# Side chains at the interface of a nanobody and a phage-related protein

The starting design is a nanobody (VHH) seated against a largely helical face of its target, a phage-related protein from Mycobacteriaceae.

Target sequence: MKQIAWAGRALEDLKGFPREIVQRAGYQLFLLQTGELPKGAKPMPRIGSGCLELVVNGNGTWFRLLVAPNVDADTIWVLHCFQKKTNQTAAGDIQLAQQRLRQIP

Starting design: DVQLVESGGGLVQPGGSLRLSCAASGRTFSSYDMGWFRQAPGKEREFIGAITSEGGKTYYAVSEKGRFTISRDNSKNTLYLQMNSLRPEDTAVYYCAALDMFIADNPDRFVLYWGQGTLVTVSS

Predicted complex (target, then binder):
């Protein structure tokens, strides 16, 4: 079973979301740990090969986790967690995830 | 705040069974993922398993091999741990916990509220 690692402020940012979002995000990360693909997960090759966007919604609000599940055999990296304010993932969110991916040792 | 109080611990013979309860008060129990942990004397706290707030899905640490069952009754604000085929190495203080989120590889990092603990002793 893979471990979860958190780049930069990804964990602190996630913990700032509503409780129901935090719990739903945790369950999707658990599915990845077991080797399952969460429903609605979207490939994000612009961030890096094998990277995913996880979709977490609650009460008409839209949250996303950008993850790198295959940096190594043992670790899933959570790169960036954010609330989606439009129907597009902002270029800044993608750039931050790219930066954090490059900083993984 | 959520207050968690475990009960049902005690002395039980090897091979026996015991059911622990965890009563929750304060905030809405149904909105928390819940977990069970234990700590034997001189050892680190060990994760036993968790149950999600919606759907009632459970996850168990591999070491349990099907001897323990977690359930919850949201109408009674109560979490349960059914322990069967008990062994002396199950002797520990058992804690329930309300979770910020459930992450399988480091579940105690995400505990928001701990119970007080209930002692289970498995001995002849």
């Amino acid at each position: 079973m893979k471990q979860i690692a958190w780049a930069g402020r990804a964990l602190e940012d996630l913990k700032g979301f509503p409780r129901e979002i935090v719990q739903r995000a945790g369950y999707q990360l658990f599915l990845l740990q077991t080797g399952e693909l969460p429903k609605g997960a979207k490939p994000m090759p612009r961030i890096g090969s094998g990277c995913l966007e996880l979709v977490v919604n609650g009460n008409g609000t839209w949250f996303r986790l950008l993850v790198a599940p295959n940096v190594d055999a043992d670790t899933i990296w959570v790169l960036h967690c954010f609330q989606k304010k439009t129907n597009q993932t902002a270029a800044g969110d993608i750039q931050l995830a790219q930066q954090r991916l490059r900083q993984i040792p | 705040d959520v207050q968690l109080v475990e009960s049902g611990g005690g002395l039980v013979q090897p091979g026996g069974s015991l059911r622990l309860s965890c009563a929750a008060s304060g905030r809405t129990f149904s909105s928390y993922d819940m977990g069970w942990f234990r700590q034997a004397p001189g050892k680190e706290r060990e994760f036993i398993g968790a149950i999600t707030s919606e759907g009632g899905k459970t996850y168990y640490a591999v070491s349990e091999k099907g001897r323990f069952t977690i359930s919850r009754d949201n109408s009674k604000n109560t979490l349960y741990l059914q322990m069967n085929s008990l062994r002396p190495e199950d002797t520990a203080v058992y804690y329930c916990a309300a979770l910020d989120m459930f992450i399988a590889d480091n579940p105690d990092r995400f505990v928001l509220y701990w119970g007080q603990g209930t002692l289970v002793t498995v001995s002849s």

Numbering is sequential along each chain, not by an antibody scheme. CDR1 lies beside target Arg19 and Gln23, while CDR2 covers target Arg24, Tyr27 and Phe30. CDR3 runs across the helices to a strand carrying target Gln3, Ile4 and Trp6.

All structures and effects here come from computed predictions, not measurements. Each step mutates the parent, the best binder so far.

1. Asp100Leu replaces a CDR3 residue that forms a salt bridge with target Arg19. The modelled interface deteriorates sharply, and the parent stays. The variant cannot be placed reliably, perhaps because leucine offers no charge to this basic patch.

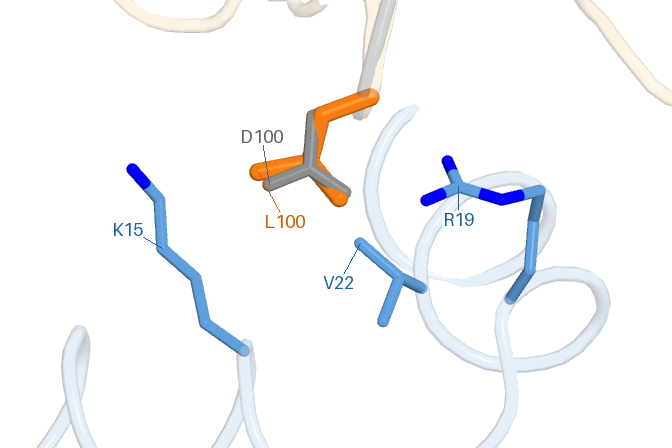
Asp100Leu laid onto the parent's pose near target Lys15, Arg19 and Val22, with the old side chain gray, the new one orange and target residues blue. These views use one predicted model apiece and draw its polar contacts as dashes; the text counts only contacts that most of the models share.

2. Asp100Glu lengthens that same partner of target Arg19. Predicted affinity increases greatly, and this variant becomes the parent. Glu100 lies against target Lys15, forms a salt bridge with it, and hydrogen-bonds through its backbone to target Gln23. The extra methylene probably lets the acid reach a better-placed positive charge.

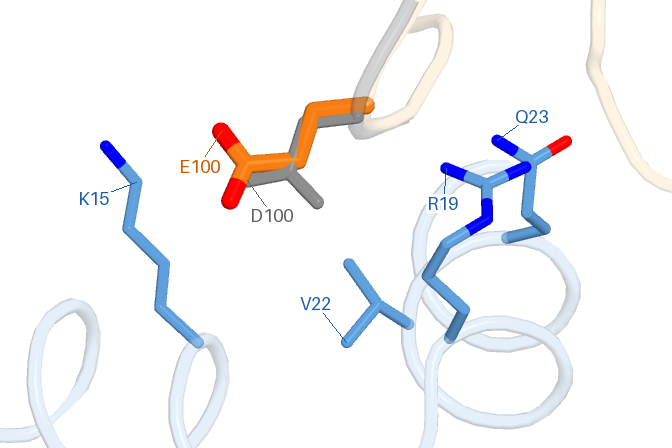
Asp100Glu with target Lys15, Arg19, Val22 and Gln23.

3. Phe102Tyr adds a hydroxyl to a CDR3 ring resting on target Phe30. The result is a much poorer predicted binder. The ring contact persists and binder Tyr59 gains target Tyr27, but the backbone of binder Leu99 loses its hydrogen bond to target Gln23. The hydroxyl may be costly to bury here.

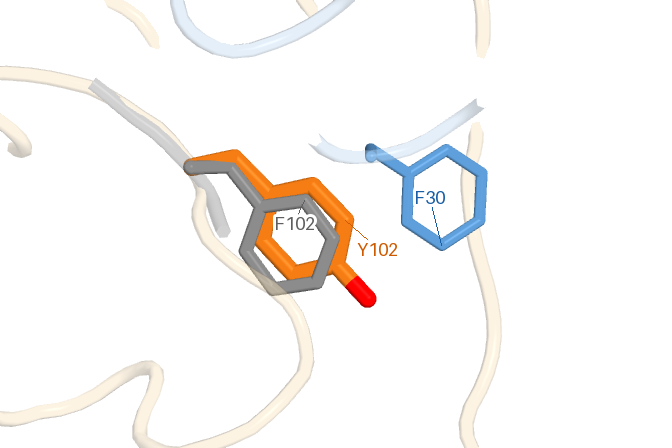
Phe102Tyr beside target Phe30.

4. Ile103Tyr enlarges a CDR3 side chain touching target Ile4 and Trp6. The modelled interaction gets much weaker. Tyrosine keeps only Ile4, while binder Glu54 and Phe110 lose target Arg24 and Lys15, respectively. A bulky ring plausibly shifts the whole binder.

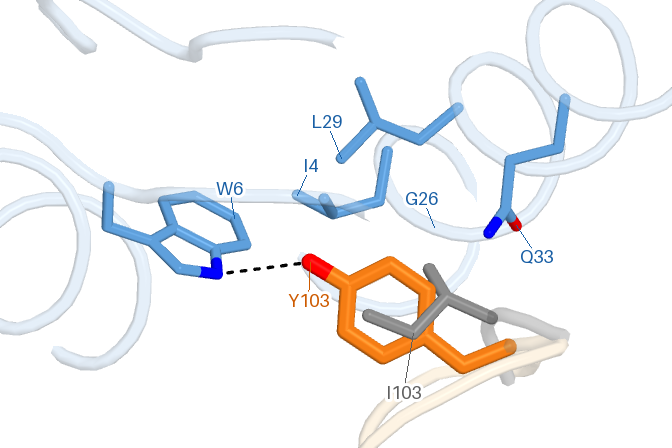
Ile103Tyr with target Ile4, Trp6 and Leu29.

5. Arg109Thr shortens a CDR3 residue that only grazes target Trp6 and Leu11. The predicted effect is negative. Threonine makes no consistent contact, and so small a change in contacts does not explain the result.

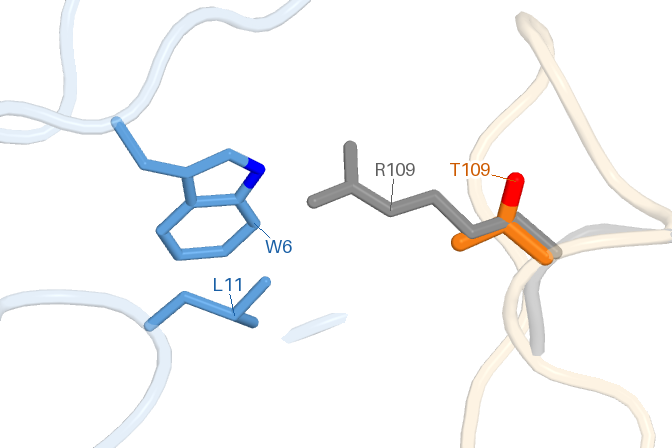
Arg109Thr near target Trp6 and Leu11.

6. Ala104Tyr alters a CDR3 residue that touches target Met1 and Phe30 and hydrogen-bonds through its backbone to target Gln33. Predicted affinity decreases. All these contacts survive, leaving the cause unclear, though the larger ring finds no new partner.

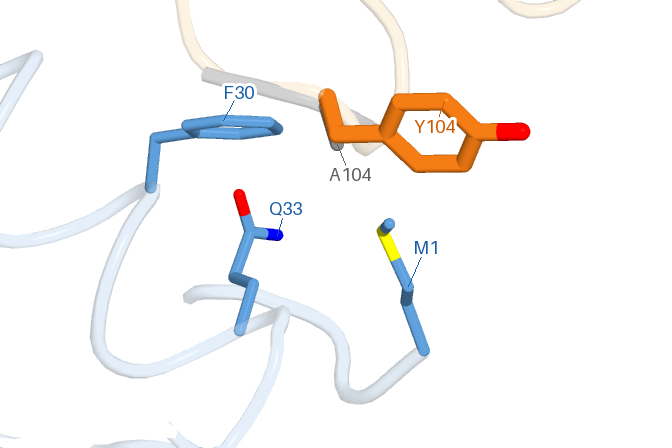
Ala104Tyr with target Met1, Phe30 and Gln33.

7. Met101Val changes the CDR3 residue nestled among target Trp6, Leu14, Val22 and Gly26. The modelled interface deteriorates greatly. No dependable binding arrangement emerges, suggesting that short, branched valine cannot fill this hydrophobic pocket.

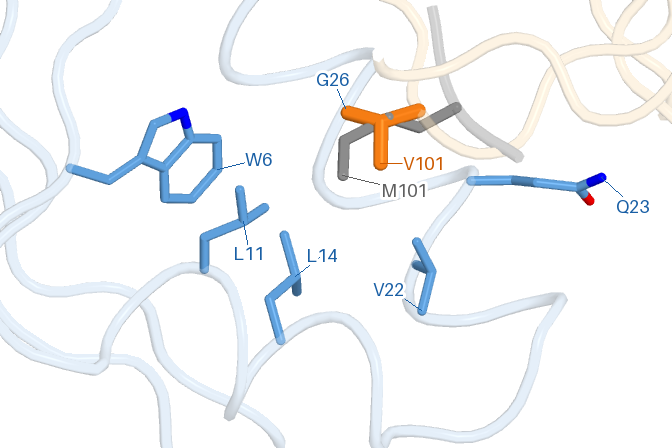
Met101Val among target Trp6, Leu14, Val22 and Gly26.

8. Asp105Asn/Phe110Tyr makes two mutations in CDR3. Asp105 touches target Gln3 and hydrogen-bonds to target Gln33 and the Ile4 backbone; Phe110 lies against target Leu11 and Lys15. Predicted affinity is essentially unchanged, and the parent stays. Asn105 keeps the same contacts, suggesting that charge is dispensable there. Tyr110 trades Lys15 for a hydrogen bond to target Trp6, and binder Ala104 loses target Met1, so gains and losses may cancel.

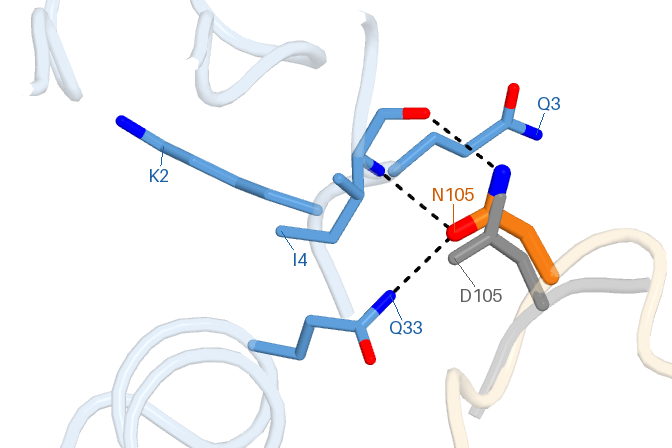
Asp105Asn with target Gln3, Ile4 and Gln33.

9. Glu100Phe puts an aromatic ring in place of the acid paired with target Lys15. The predicted effect is strongly negative. The binder's position becomes uncertain, as with leucine, which again points to a need for negative charge.

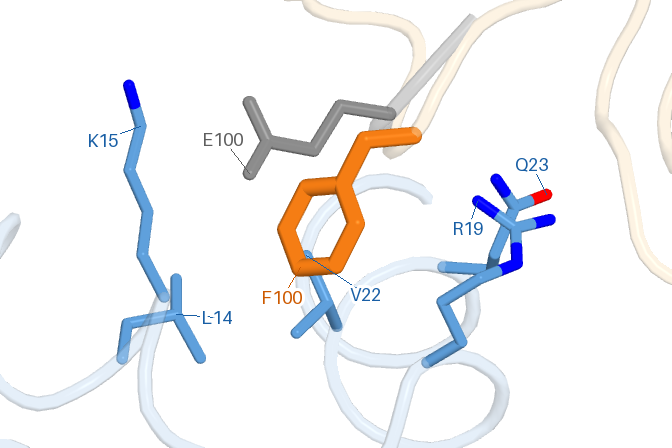
Glu100Phe laid onto the parent's pose near target Lys15, Arg19 and Gln23.

10. Lys57Tyr/Ile103Asp changes a CDR2 contact with target Tyr27 and the CDR3 contact with target Ile4 and Trp6. This is a far poorer predicted binder, with no trustworthy placement. Burying an acid among hydrophobic residues is a likely cost, but the mutations are not tested separately.

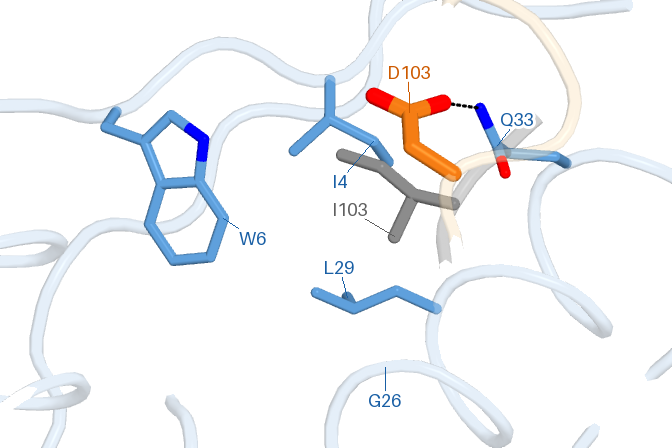
Ile103Asp with target Ile4, Trp6 and Leu29.

11. Tyr59Trp/Glu100Tyr enlarges a CDR2 ring touching target Met1 and Phe30 and replaces the partner of target Lys15. Predicted affinity decreases steeply, and no clear binding mode remains. The other uncharged replacements at position 100 make the lost acid a suspect, although Trp59 may contribute.

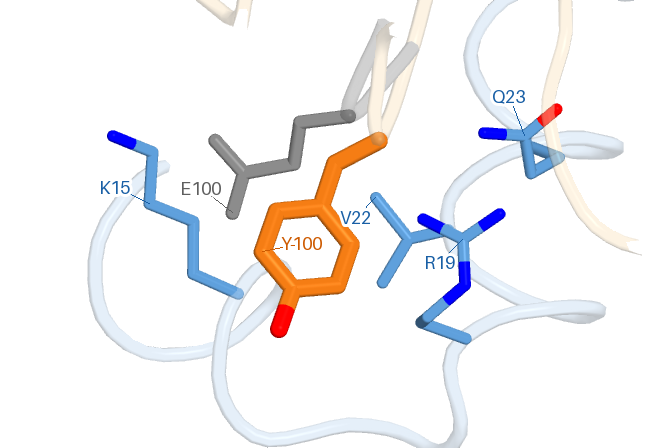
Glu100Tyr laid onto the parent's pose near target Lys15, Arg19 and Gln23.

12. Glu54Ile exchanges a CDR2 acid, salt-bridged to target Arg24, for a hydrophobic residue. The modelled interface improves, and the mutation joins Glu100 in the parent. Ile54 rests against target Arg24 and Tyr27. Binder Ser31 and Asp33 gain hydrogen bonds to target Arg19 and Gln23, respectively, and binder Lys57 reaches target Phe30, though binder Leu99 and Ala104 lose contacts. Nonpolar packing may be worth more here than a salt bridge competing with water.

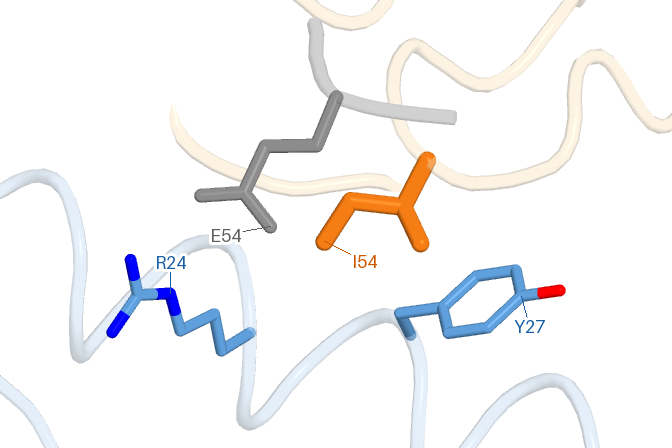
Glu54Ile beside target Arg24 and Tyr27.

13. Ser31Gln lengthens a CDR1 residue that hydrogen-bonds to target Arg19 and, through its backbone, to target Gln23. The modelled interaction gets weaker. Only the backbone bond survives. Binder Ser53 replaces Asp33 in bonding to Gln23, and binder Ile54 and Glu100 lose some packing. Glutamine is probably too long to reproduce serine's geometry.

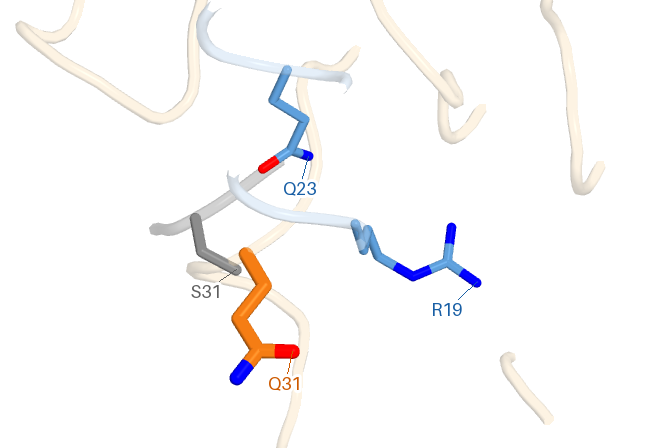
Ser31Gln with target Arg19 and Gln23.

14. Asp105Pro/Leu112Asp alters two CDR3 residues: Asp105 contacts target Gln3 and the Ile4 backbone, while Leu112 just brushes target Arg19. The predicted effect is large and negative. Pro105 loses the strand contacts. Asp112 forms a salt bridge with Arg19, but CDR1's hydrogen bonds rearrange and those of binder Ser31 disappear. Either proline's rigid ring or competition for Arg19 could be responsible.

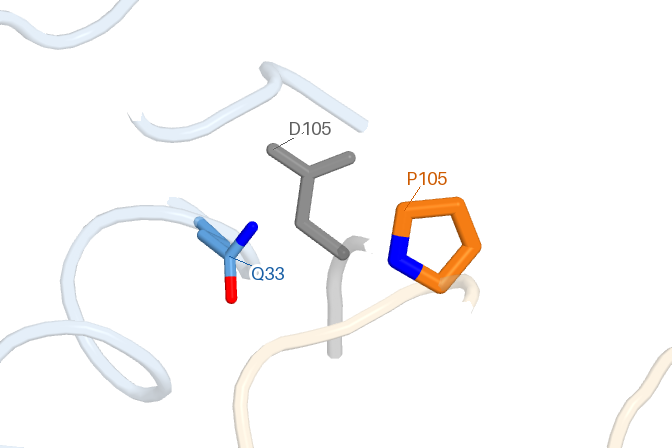
Asp105Pro near target Gln33, with the parent laid onto the new pose.

15. Tyr32Asp puts an acid where a CDR1 ring leans on target Arg19. The modelled interface deteriorates markedly. A salt bridge to Arg19 forms and CDR3 gains contacts, but binder Asp33 loses its hydrogen bond to target Gln23, and CDR2 loses packing against target Tyr27 and Phe30. The ring may help seat the binder in a way that a charge pair cannot.

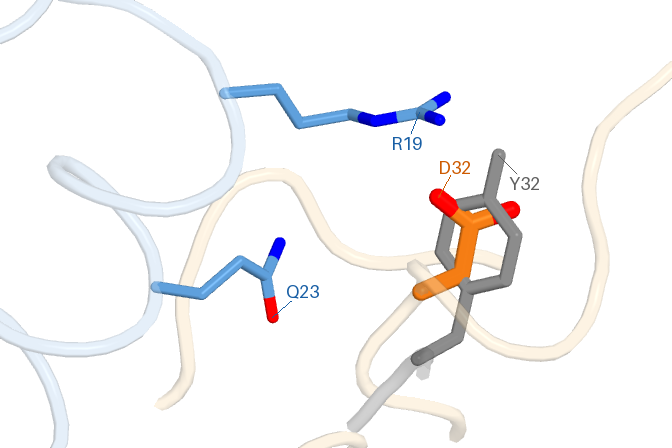
Tyr32Asp with target Arg19 and Gln23.

16. Asp33Asn/Phe102Val changes a CDR1 hydrogen-bond partner of target Gln23 and the CDR3 ring on target Phe30. The modelled interaction gets far weaker, with no well-defined placement. Lost aromatic packing is a plausible cause, but it cannot be separated from the lost charge.

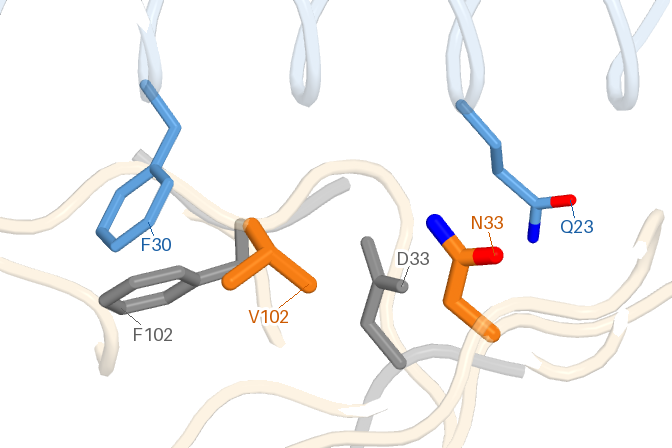
Asp33Asn/Phe102Val with target Gln23 and Phe30.

17. Met101Tyr brings a ring to the pocket lined by target Trp6, Leu14, Val22 and Gly26. Predicted affinity decreases sharply, and the binder's orientation is unresolved. Together with valine, this suggests that the pocket suits methionine's slender, flexible shape.

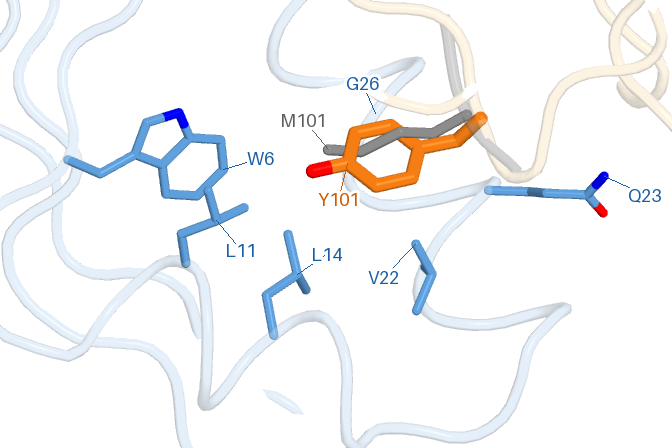
Met101Tyr among target Trp6, Leu14, Val22 and Gly26.

18. Lys57Arg/Asn106Gln combines mutations in CDR2 and CDR3. Lys57 now touches target Tyr27, Phe30 and Leu31 and forms a salt bridge with target Glu36; Asn106 has no lasting contact. The variant is a better predicted binder and is carried forward. Arg57 keeps these partners except Leu31, and Gln106 hydrogen-bonds to the backbone of target Ile4. Binder Ala104 regains target Met1, while binder Ile103 and Phe110 shed some packing. Glutamine's longer reach may help, but neither mutation can be credited alone.

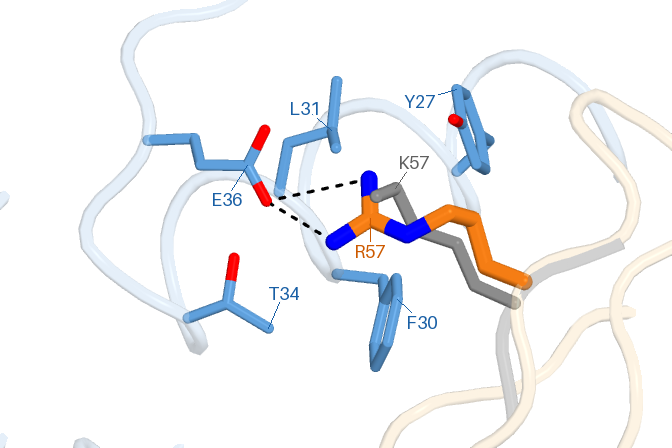
Lys57Arg with target Tyr27, Phe30, Leu31 and Glu36.

The best design overall carries Glu54Ile/Lys57Arg/Asp100Glu/Asn106Gln. It is a far better predicted binder than the start, and its interface is modelled with confidence.

Final design: DVQLVESGGGLVQPGGSLRLSCAASGRTFSSYDMGWFRQAPGKEREFIGAITSIGGRTYYAVSEKGRFTISRDNSKNTLYLQMNSLRPEDTAVYYCAALEMFIADQPDRFVLYWGQGTLVTVSS

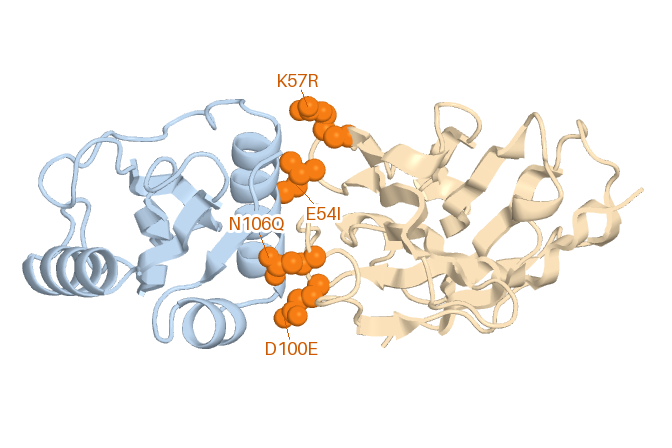
The final complex, with the target pale blue, the binder pale orange and side chains that differ from the start as orange spheres.

Against this target, the predictions favor a CDR3 with an acid beside closely fitted hydrophobic residues. Binder position 100 does best as glutamate, paired with target Lys15. Met101 fills the pocket by target Trp6 and Leu14, Phe102 meets target Phe30, Ile103 lies against target Ile4, and position 104 stays small. Polar side chains at binder positions 105 and 106 hydrogen-bond to the target strand's backbone.

Around this core, the favored CDR1 keeps small, polar Ser31 and aromatic Tyr32 at target Arg19, with Asp33 at target Gln23. The favored CDR2 sets hydrophobic Ile54 against target Arg24 and Tyr27, and a long basic residue at 57 near target Glu36. The predictions argue against removing the binder's charge at 100, reshaping 101, placing tyrosine at 102 to 104, or trading the ring at 32 for a salt bridge.